# A nanobody against ribosomal protein uL23

The surface that this nanobody covers on the large ribosomal subunit protein uL23 is assembled from helices, strands and loops. It takes in a stretch near the N-terminus, a segment from the middle of the chain and the C-terminal tail.

Target sequence: MRVDQLYDVLISPIFSEKATLGAESRKYIFKVLEQANKAKISMAIEKIFNVKVEKVNIIKVPAKKRVFKQIKGVKSGFKKAVVTLQTGYSLDLMAS

Starting nanobody, 118 residues: QVQLVESGGGLVQAGGSLRLSCAASGSVYGIILMGWYRQAPGKQRDFLAVINKREYADYADSVKGRFTISRDNAKNTAYLQMNSLKVEDTAVYYCAALVFGPGIRRYWGQGTQVTVSS

A model of the two together, with the target as the first chain:
């Protein structure tokens, strides 16, 4: 699979109190495209950050049908991905 | 805000070589990937190569073995060495950078023309 297609699946990191605690256990949360699958997400993280992924857990977040016509595509459904890295790896994710 | 400036394009004979450069400026600390794409007239923009901060590279099958991407992290510059050029390599070549910040953003350069004559 082409690397340029890989980074299109990642939309943004998710920074929260839970995400911060997950970093200590090698877990990181990303907002990803609705059509992304575990294999693509895993490969994207590994190639972008040069790490090894242990597993990916996907959480589908239901869409809301309010006012989304004023914000292009932002209110479509999306997925969260909980990415667990192999031991010895970490991501330097900064709160923004 | 990252600005990318390509250079090194031009006219070259088939079988020849050319080296493209892409200098990044602005908020360059967050650049995690740099890559090269090209677009021929009437075609979609095609992926060529990408390189991460640790200099691991990946290539499109169409250019593997002929093109080499590299980067100089101190200069925030990416390079594309293009060997054994063919007429079908004629295109506008674009640099891209993937930047990590509040969201993940992609920035593009203006493009540089490469023309391969037979």

Residues are numbered sequentially along each chain, without an antibody numbering scheme, and edits always refer to the binder. All structures and effects on binding described here come from computation, with no experiment behind them. Each design is made from, and compared with, the baseline, meaning the best sequence up to that point.

## CDR1 and the target's hydrophobic side chains

The first design, I32L/F100Y, alters CDR1 and CDR3. The starting nanobody cannot be placed reliably on the target, so Ile32 and Phe100 have no assignable contacts. The pair is predicted to stabilize the complex greatly and becomes the baseline. Leu32 rests against target Ile48 and Phe49, and Tyr100 against target Pro13, Phe15, Leu93 and Met94. Covering these two nonpolar patches probably anchors the binder, although neither edit can be credited alone.

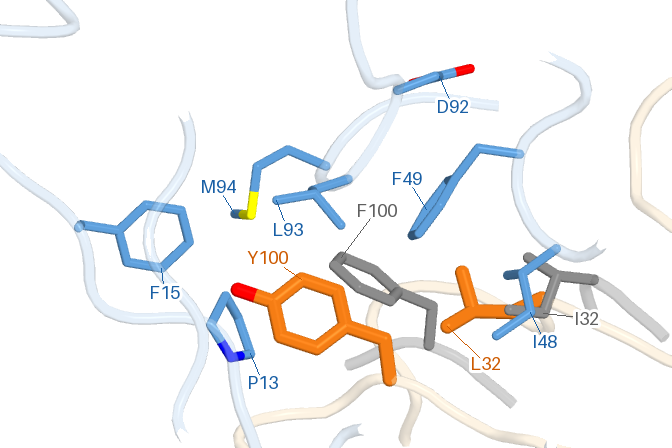
I32L/F100Y near target Pro13, Phe15, Ile48, Phe49, Leu93 and Met94, with old side chains gray, new ones orange and target residues blue. Dashes in these pictures mark polar contacts in a single prediction; some don't hold up in repeat predictions, and the text doesn't count them.

L32T/L33M replaces that Leu32 and its neighbor Leu33, which touches target Tyr7 and Ile48. By the model, this design is far less likely to bind. No dependable pose remains, perhaps because the short, polar threonine covers target Ile48 and Phe49 poorly.

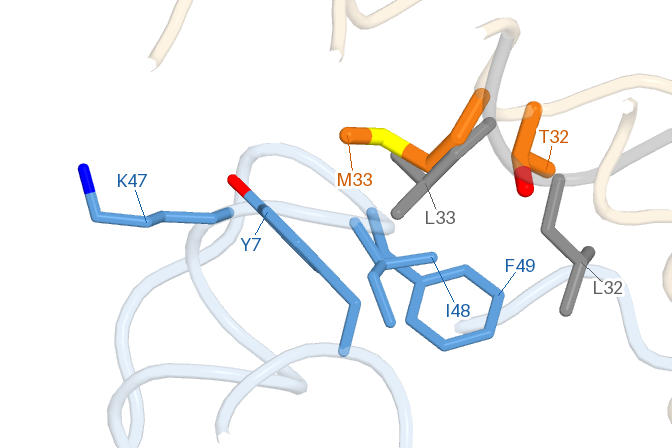
L32T/L33M with target Tyr7, Lys47, Ile48 and Phe49.

Y29F/L33A changes Tyr29, which has no persistent contact, and shortens the same Leu33. The edits are predicted to stabilize the complex and are carried forward. Phe29 grazes target Met94 and Ala95, while Ala33 keeps the contact with target Tyr7 and gives up Ile48. A smaller residue may let the loop sit closer, and Leu32 does now reach target Leu93 too.

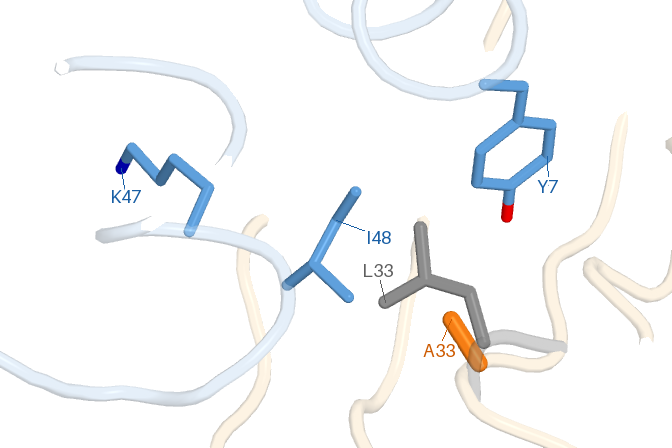
L33A with target Tyr7, Lys47 and Ile48.

## Where CDR1 and CDR2 meet the target

L32N/K53E replaces Leu32, lying against target Ile48, Phe49 and Leu93, and Lys53, which brushes target Ile48, Asp92, Ala95 and Ser96. A large destabilization of the complex is predicted, and the pose becomes uncertain. Asparagine is a poor partner for nonpolar side chains, and glutamate may be repelled by target Asp92.

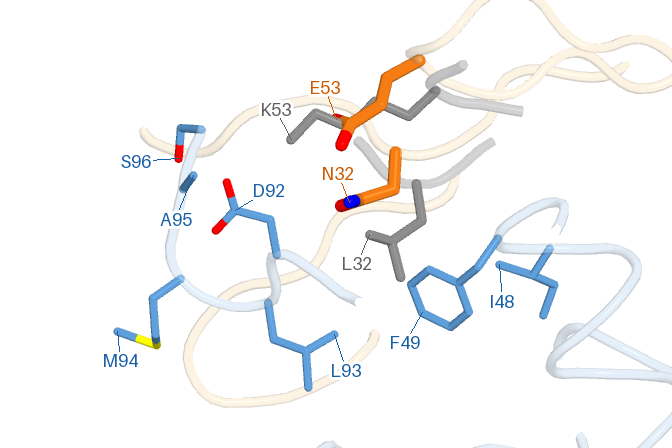
L32N/K53E with target Ile48, Phe49, Asp92 and Leu93.

L32H/R54M pairs another edit of Leu32 with one at Arg54, which lightly touches target Phe49, Asn50, Ser90 and Asp92. The model makes binding much less likely and finds no reliable placement. Histidine's polar ring may fit the leucine site badly, and methionine removes a positive charge near target Asp92.

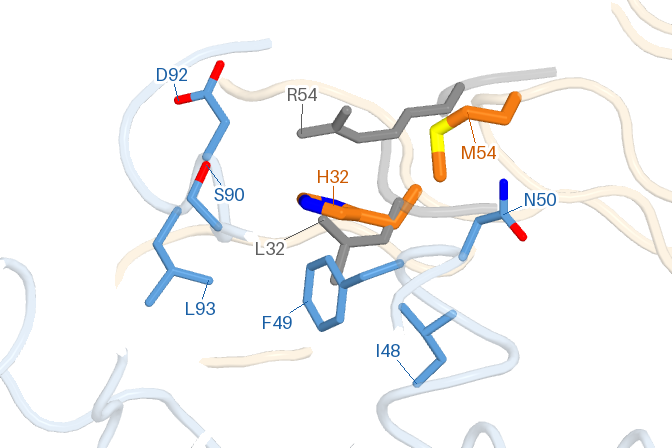
L32H/R54M with target Ile48, Phe49, Asn50, Ser90 and Asp92.

F29E/L32I/N52Q/A96R changes four residues. Phe29 skims the target's tail, Leu32 covers its nonpolar patch, Asn52 hydrogen-bonds to the backbone of target Lys47, and Ala96 has no lasting contact. Together the edits are predicted to destabilize the complex severely.

The binder shifts and gains several interactions, including a hydrogen bond from Gln52 to target Tyr7 and a salt bridge from Arg96 to target Asp8. However, Glu29 leaves the tail, Ile32 misses target Leu93, Tyr37 leaves target Asp4, and Ile104 loses its backbone hydrogen bond with target Ile11. The new polar contacts apparently do not repay these losses.

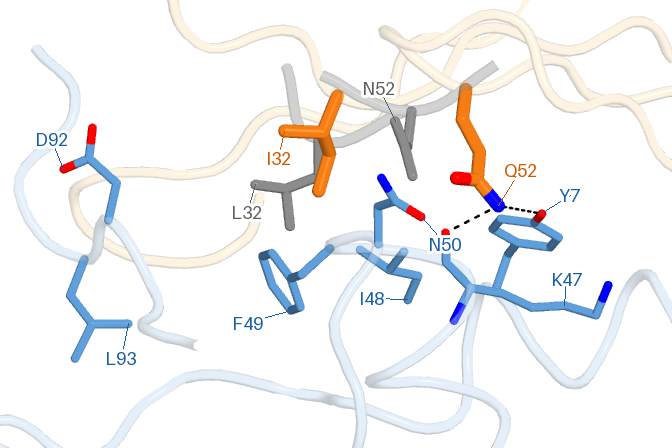
L32I/N52Q with target Tyr7, Lys47, Ile48, Phe49 and Leu93.

F29D/N52G again replaces Phe29, beside target Met94 and Ala95, and Asn52, bonded to the target's Lys47 backbone. This design is far less likely to bind, by the model, and has no settled pose. Glycine has no side chain to make a hydrogen bond, and aspartate is an unlikely partner for the nonpolar tail residues.

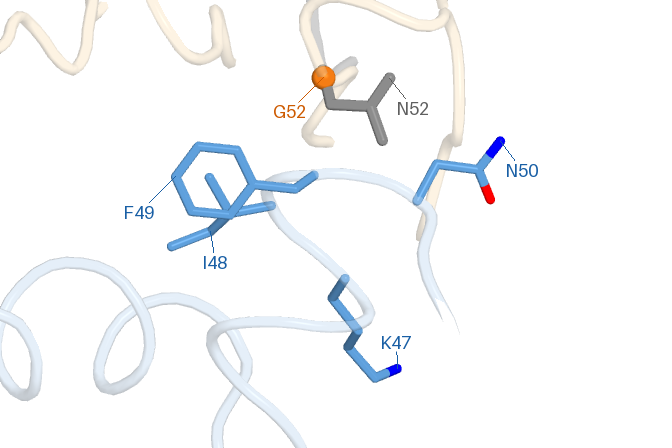
N52G with target Lys47, Ile48, Phe49 and Asn50.

## Around target Tyr7 and the CDR3 contacts

A33M/L98I edits two residues that touch target Tyr7, with Leu98 also reaching target Ile48. The prediction is a much less stable complex. Met33 contacts both target residues and Ile98 only Tyr7, while binder Ile104 loses side-chain contact with target Ile11 and Ser12. The long methionine may crowd the interface and disturb CDR3, so an added contact need not be a benefit.

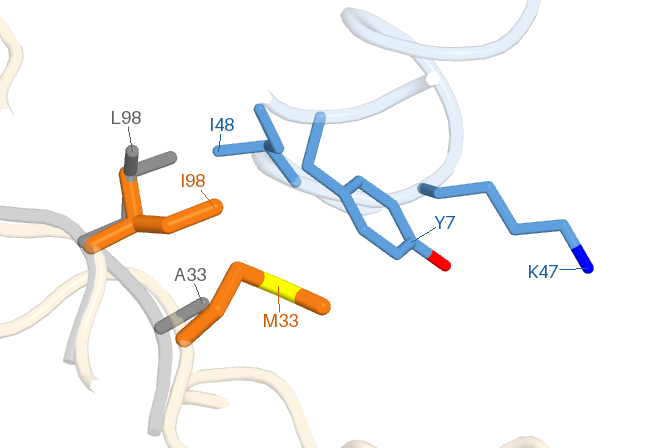
A33M/L98I with target Tyr7, Lys47 and Ile48.

Y56L/D58S/L98Y/P102D spans CDR2 and CDR3. In the baseline, Tyr56 leans on target Asn50, Asp58 forms a salt bridge with target Lys47, Leu98 meets target Tyr7 and Ile48, and Pro102 grazes target Ser12 and Pro13. Binding becomes far less likely in the model, with no trustworthy pose. The missing charge at 58 and the extra bulk at 98 are both plausible causes.

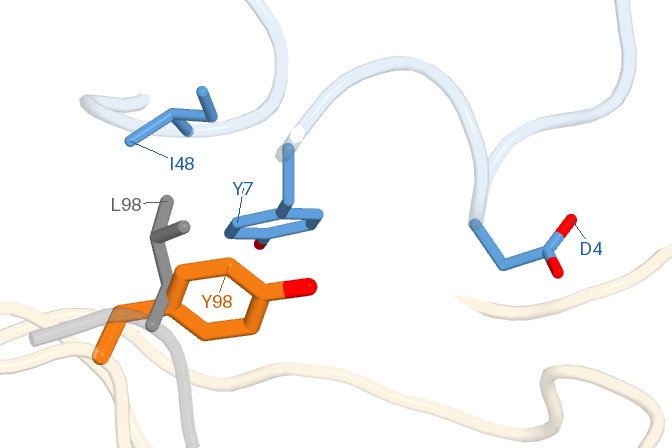
L98Y with target Asp4, Tyr7 and Ile48.

Y56N/R106P removes the ring beside target Asn50 and an arginine that both hydrogen-bonds to the target's Asp4 backbone and pairs with its Asp8. These edits are predicted to destabilize the complex strongly. The binder can no longer be placed with confidence. Proline can supply neither of arginine's interactions and may also bend CDR3.

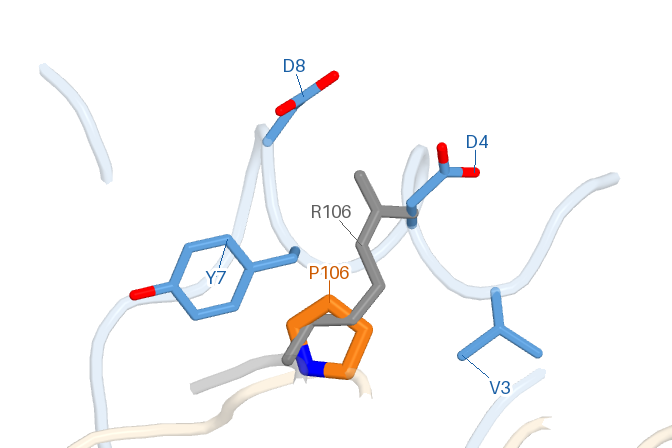
R106P with target Val3, Asp4, Tyr7 and Asp8.

L32R/G35F/I104D/R106N changes Leu32, Arg106, the noncontacting Gly35 and Ile104. That isoleucine nestles among target Leu10, Ile11, Ser12, Pro13 and Phe30, with a backbone-to-backbone hydrogen bond to Ile11. By the model, the design is much less likely to bind.

The pose moves, and Phe35 meets target Asp4 and Tyr7. Yet Arg32 retains only target Phe49, Asp104 holds no steady contact, and Asn106 merely brushes target Asp8. Placing charges on two nonpolar patches probably costs more than the new contacts return.

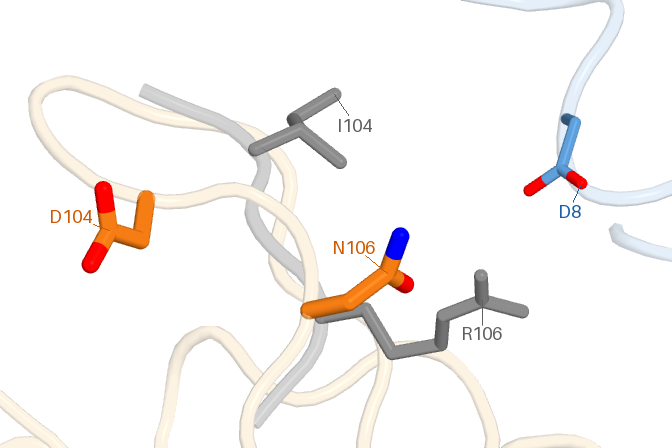
I104D/R106N near target Asp8, with the earlier binder superposed on the variant's pose.

## Charge and shape along CDR2

K53G/R54E replaces two basic residues that both lightly contact target Asp92. The complex is predicted to be far less stable, and no clear pose emerges. Although the original contacts are slight, swapping two positive charges for a negative one could turn attraction to this aspartate into repulsion.

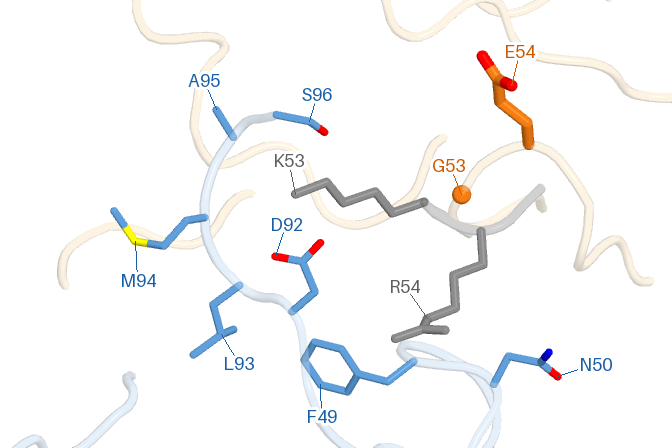
K53G/R54E superposed on the baseline pose, with target Phe49, Asn50 and Asp92 to Ser96.

L32S/D58Y edits the leucine on target Ile48, Phe49 and Leu93 and the aspartate paired with target Lys47. The modelled likelihood of binding falls steeply, leaving the binder's position unresolved. Serine offers little nonpolar surface and tyrosine cannot form the salt bridge, so either could be responsible.

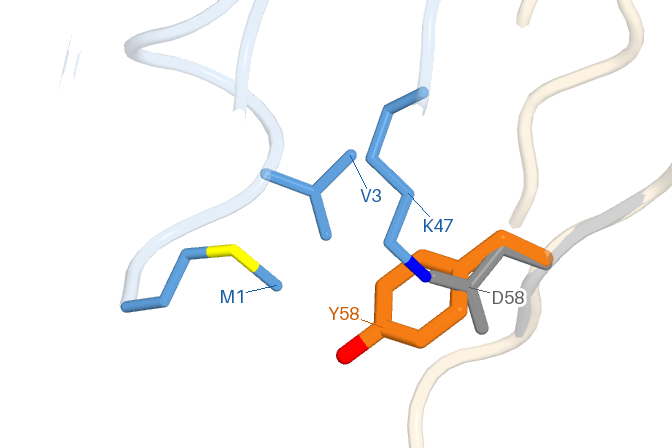
D58Y superposed on the baseline pose, with target Met1, Val3 and Lys47.

D58E/A96E lengthens the acidic partner of target Lys47 and puts a charge at Ala96, which has no regular contact. The pair is predicted to destabilize the complex greatly. Glu58 keeps the salt bridge and also lies along the lysine, while Glu96 only skims target Tyr7. The contacts do not explain the loss, though a poorly accommodated charge at 96 might.

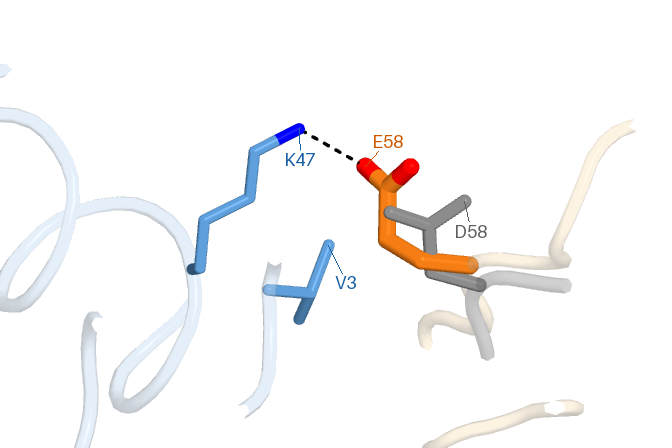
D58E with target Val3 and Lys47.

## The target's tail and central segment

V28F/G30S/D58E/L98I combines two edits already seen with two in CDR1. Val28 has no steady contact, Gly30 grazes target Ala95, Asp58 pairs with target Lys47, and Leu98 touches target Tyr7 and Ile48. This design is more likely to bind, by the model, and becomes the baseline.

Ser30 hydrogen-bonds to the backbone of target Leu93 and rests against Met94 and Ala95, and binder Lys53 gains a hydrogen bond to the target's Asp92 backbone. Glu58 and Ile98 make the same contacts as in their earlier appearances, and Phe28 has no consistent partner. A firmer hold on the tail is a plausible explanation. Since D58E and L98I are tolerated here, suspicion for the earlier losses falls on A96E and A33M.

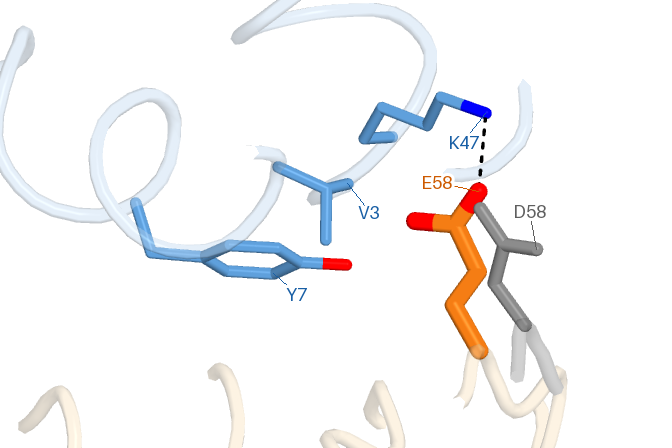
D58E with target Val3, Tyr7 and Lys47.

L32V/Y56Q changes Leu32, now against target Ile48 and Phe49, and Tyr56, against target Asn50. The model predicts a large loss of complex stability. Val32 touches target Tyr7 and Ile48 but not Phe49, and Gln56 finds no steady partner. Binder Tyr100 gains a hydrogen bond to the target's Leu93 backbone, but Ser30 and Lys53 lose their bonds to Leu93 and Asp92, and Ile104 leaves target Phe30. Nonpolar character alone may be insufficient at 32, with leucine's reach and shape also counting.

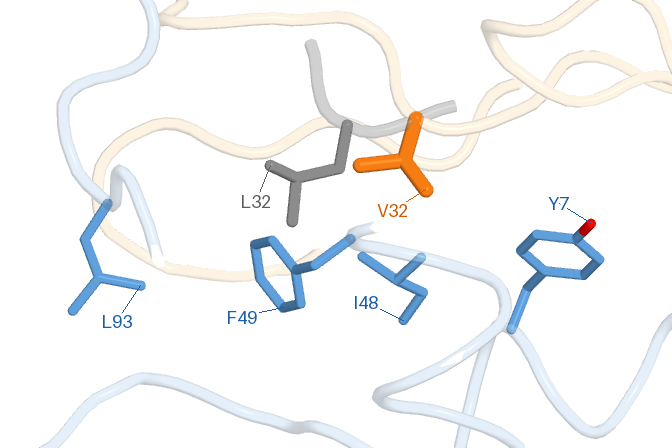
L32V with target Tyr7, Ile48, Phe49 and Leu93.

V50I/N52Y enlarges binder Val50, which touches target Tyr7, and Asn52, which bonds to the target's Lys47 backbone. Binding is predicted to be much less likely. Ile50 still meets target Tyr7, and Tyr52 hydrogen-bonds to it while contacting Lys47 and Ile48. The backbone bond is gone, however, Ala33 loses target Tyr7, and Arg54 and Tyr56 both leave target Asn50. The added bulk probably pushes neighboring residues away.

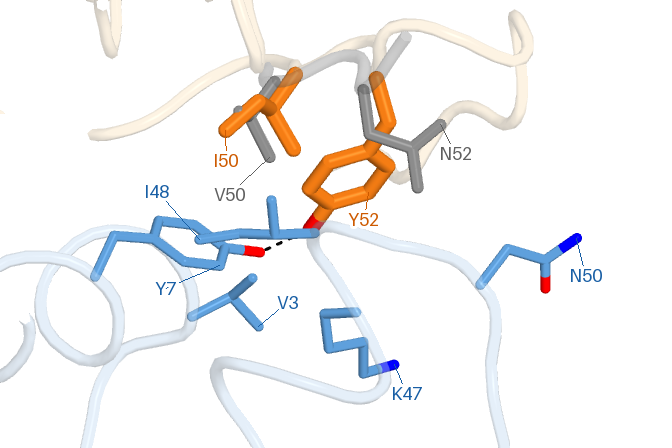
V50I/N52Y with target Tyr7, Lys47, Ile48 and Asn50.

## Polar contacts across the interface

K53R/E58L/I104V/R106S alters four contact sites. Lys53 bonds to the backbone of target Asp92 and Met94, Glu58 pairs with target Lys47, Ile104 covers the patch around target Ile11, and Arg106 holds target Asp4 and Asp8. The set is predicted to destabilize the complex sharply, and the pose is indeterminate. Removing two salt bridges may be enough, which leaves the conservative edits at 53 and 104 hard to judge.

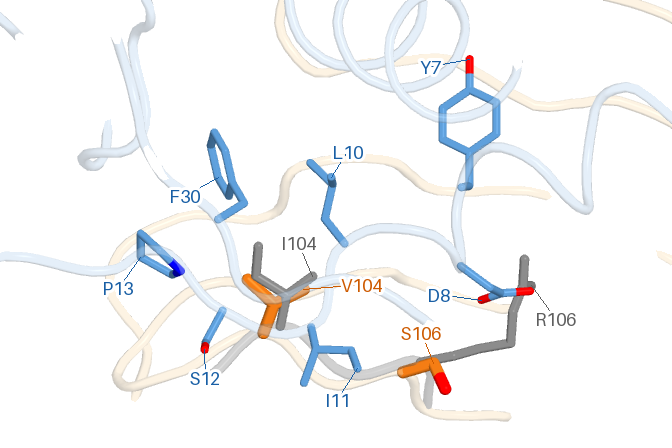
I104V/R106S superposed on the baseline pose, with target Asp8, Leu10, Ile11, Pro13 and Phe30.

N52K/E58Y replaces two partners of target Lys47, one bonded to its backbone and one paired with its charge. By the model, this design is far less likely to bind, and it has no reliable pose. It removes an acid and adds a base beside the lysine, probably making the local electrostatics unfavorable.

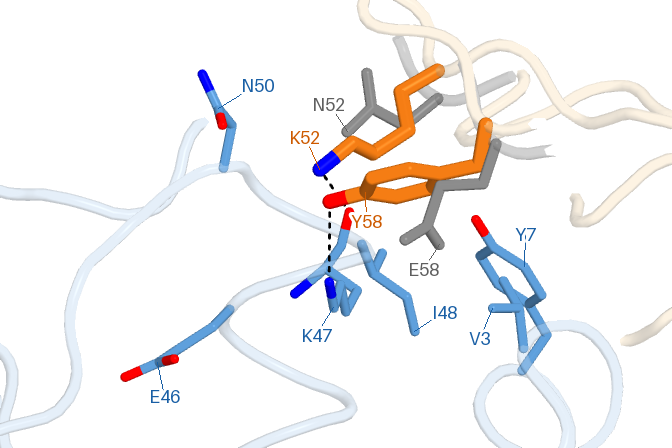
N52K/E58Y with target Tyr7, Glu46, Lys47, Ile48 and Asn50.

## The assembled interface

The best design overall carries V28F/Y29F/G30S/I32L/L33A/D58E/L98I/F100Y. It is predicted to form a far more stable complex than the starting nanobody, with a confidently modelled interface.

Final sequence: QVQLVESGGGLVQAGGSLRLSCAASGSFFSILAMGWYRQAPGKQRDFLAVINKREYAEYADSVKGRFTISRDNAKNTAYLQMNSLKVEDTAVYYCAAIVYGPGIRRYWGQGTQVTVSS

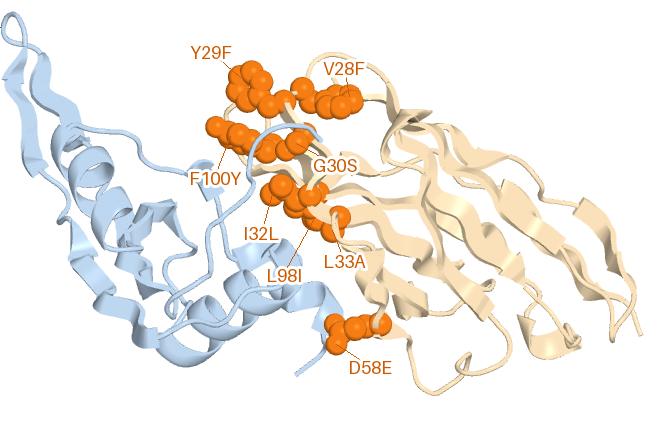
The final complex, with the target pale blue, the binder pale orange and side chains that differ from the start as orange spheres.

Because every design combines edits, preferences at single positions remain inferences. The predictions favor a binder that covers three nonpolar areas: Leu32 on target Ile48 and Phe49, Tyr100 on target Pro13, Leu93 and Met94, and Ile104 on target Leu10 to Pro13 and Phe30. Around target Tyr7 they favor modest aliphatic side chains, namely Ala33, Val50 and Ile98. Framework residues Tyr37 and Phe47 extend the interface to target Val3 and Asp4.

The favored polar residues complement the target's charges and exposed backbone. An acid at 58 and Asn52 engage target Lys47, while Arg106 engages target Asp4 and Asp8. Ser30 and Lys53 bond to the backbone of the target's tail, with Phe29 alongside, and Arg54 and Tyr56 flank target Asn50.

The predictions argue against polar or shorter residues at 32, charge at 96 or 104, added bulk at 33 or 52, acids at 53 or 54, and the loss of either salt bridge. Above all, they favor new contacts that leave the existing nonpolar packing and backbone hydrogen bonds in place.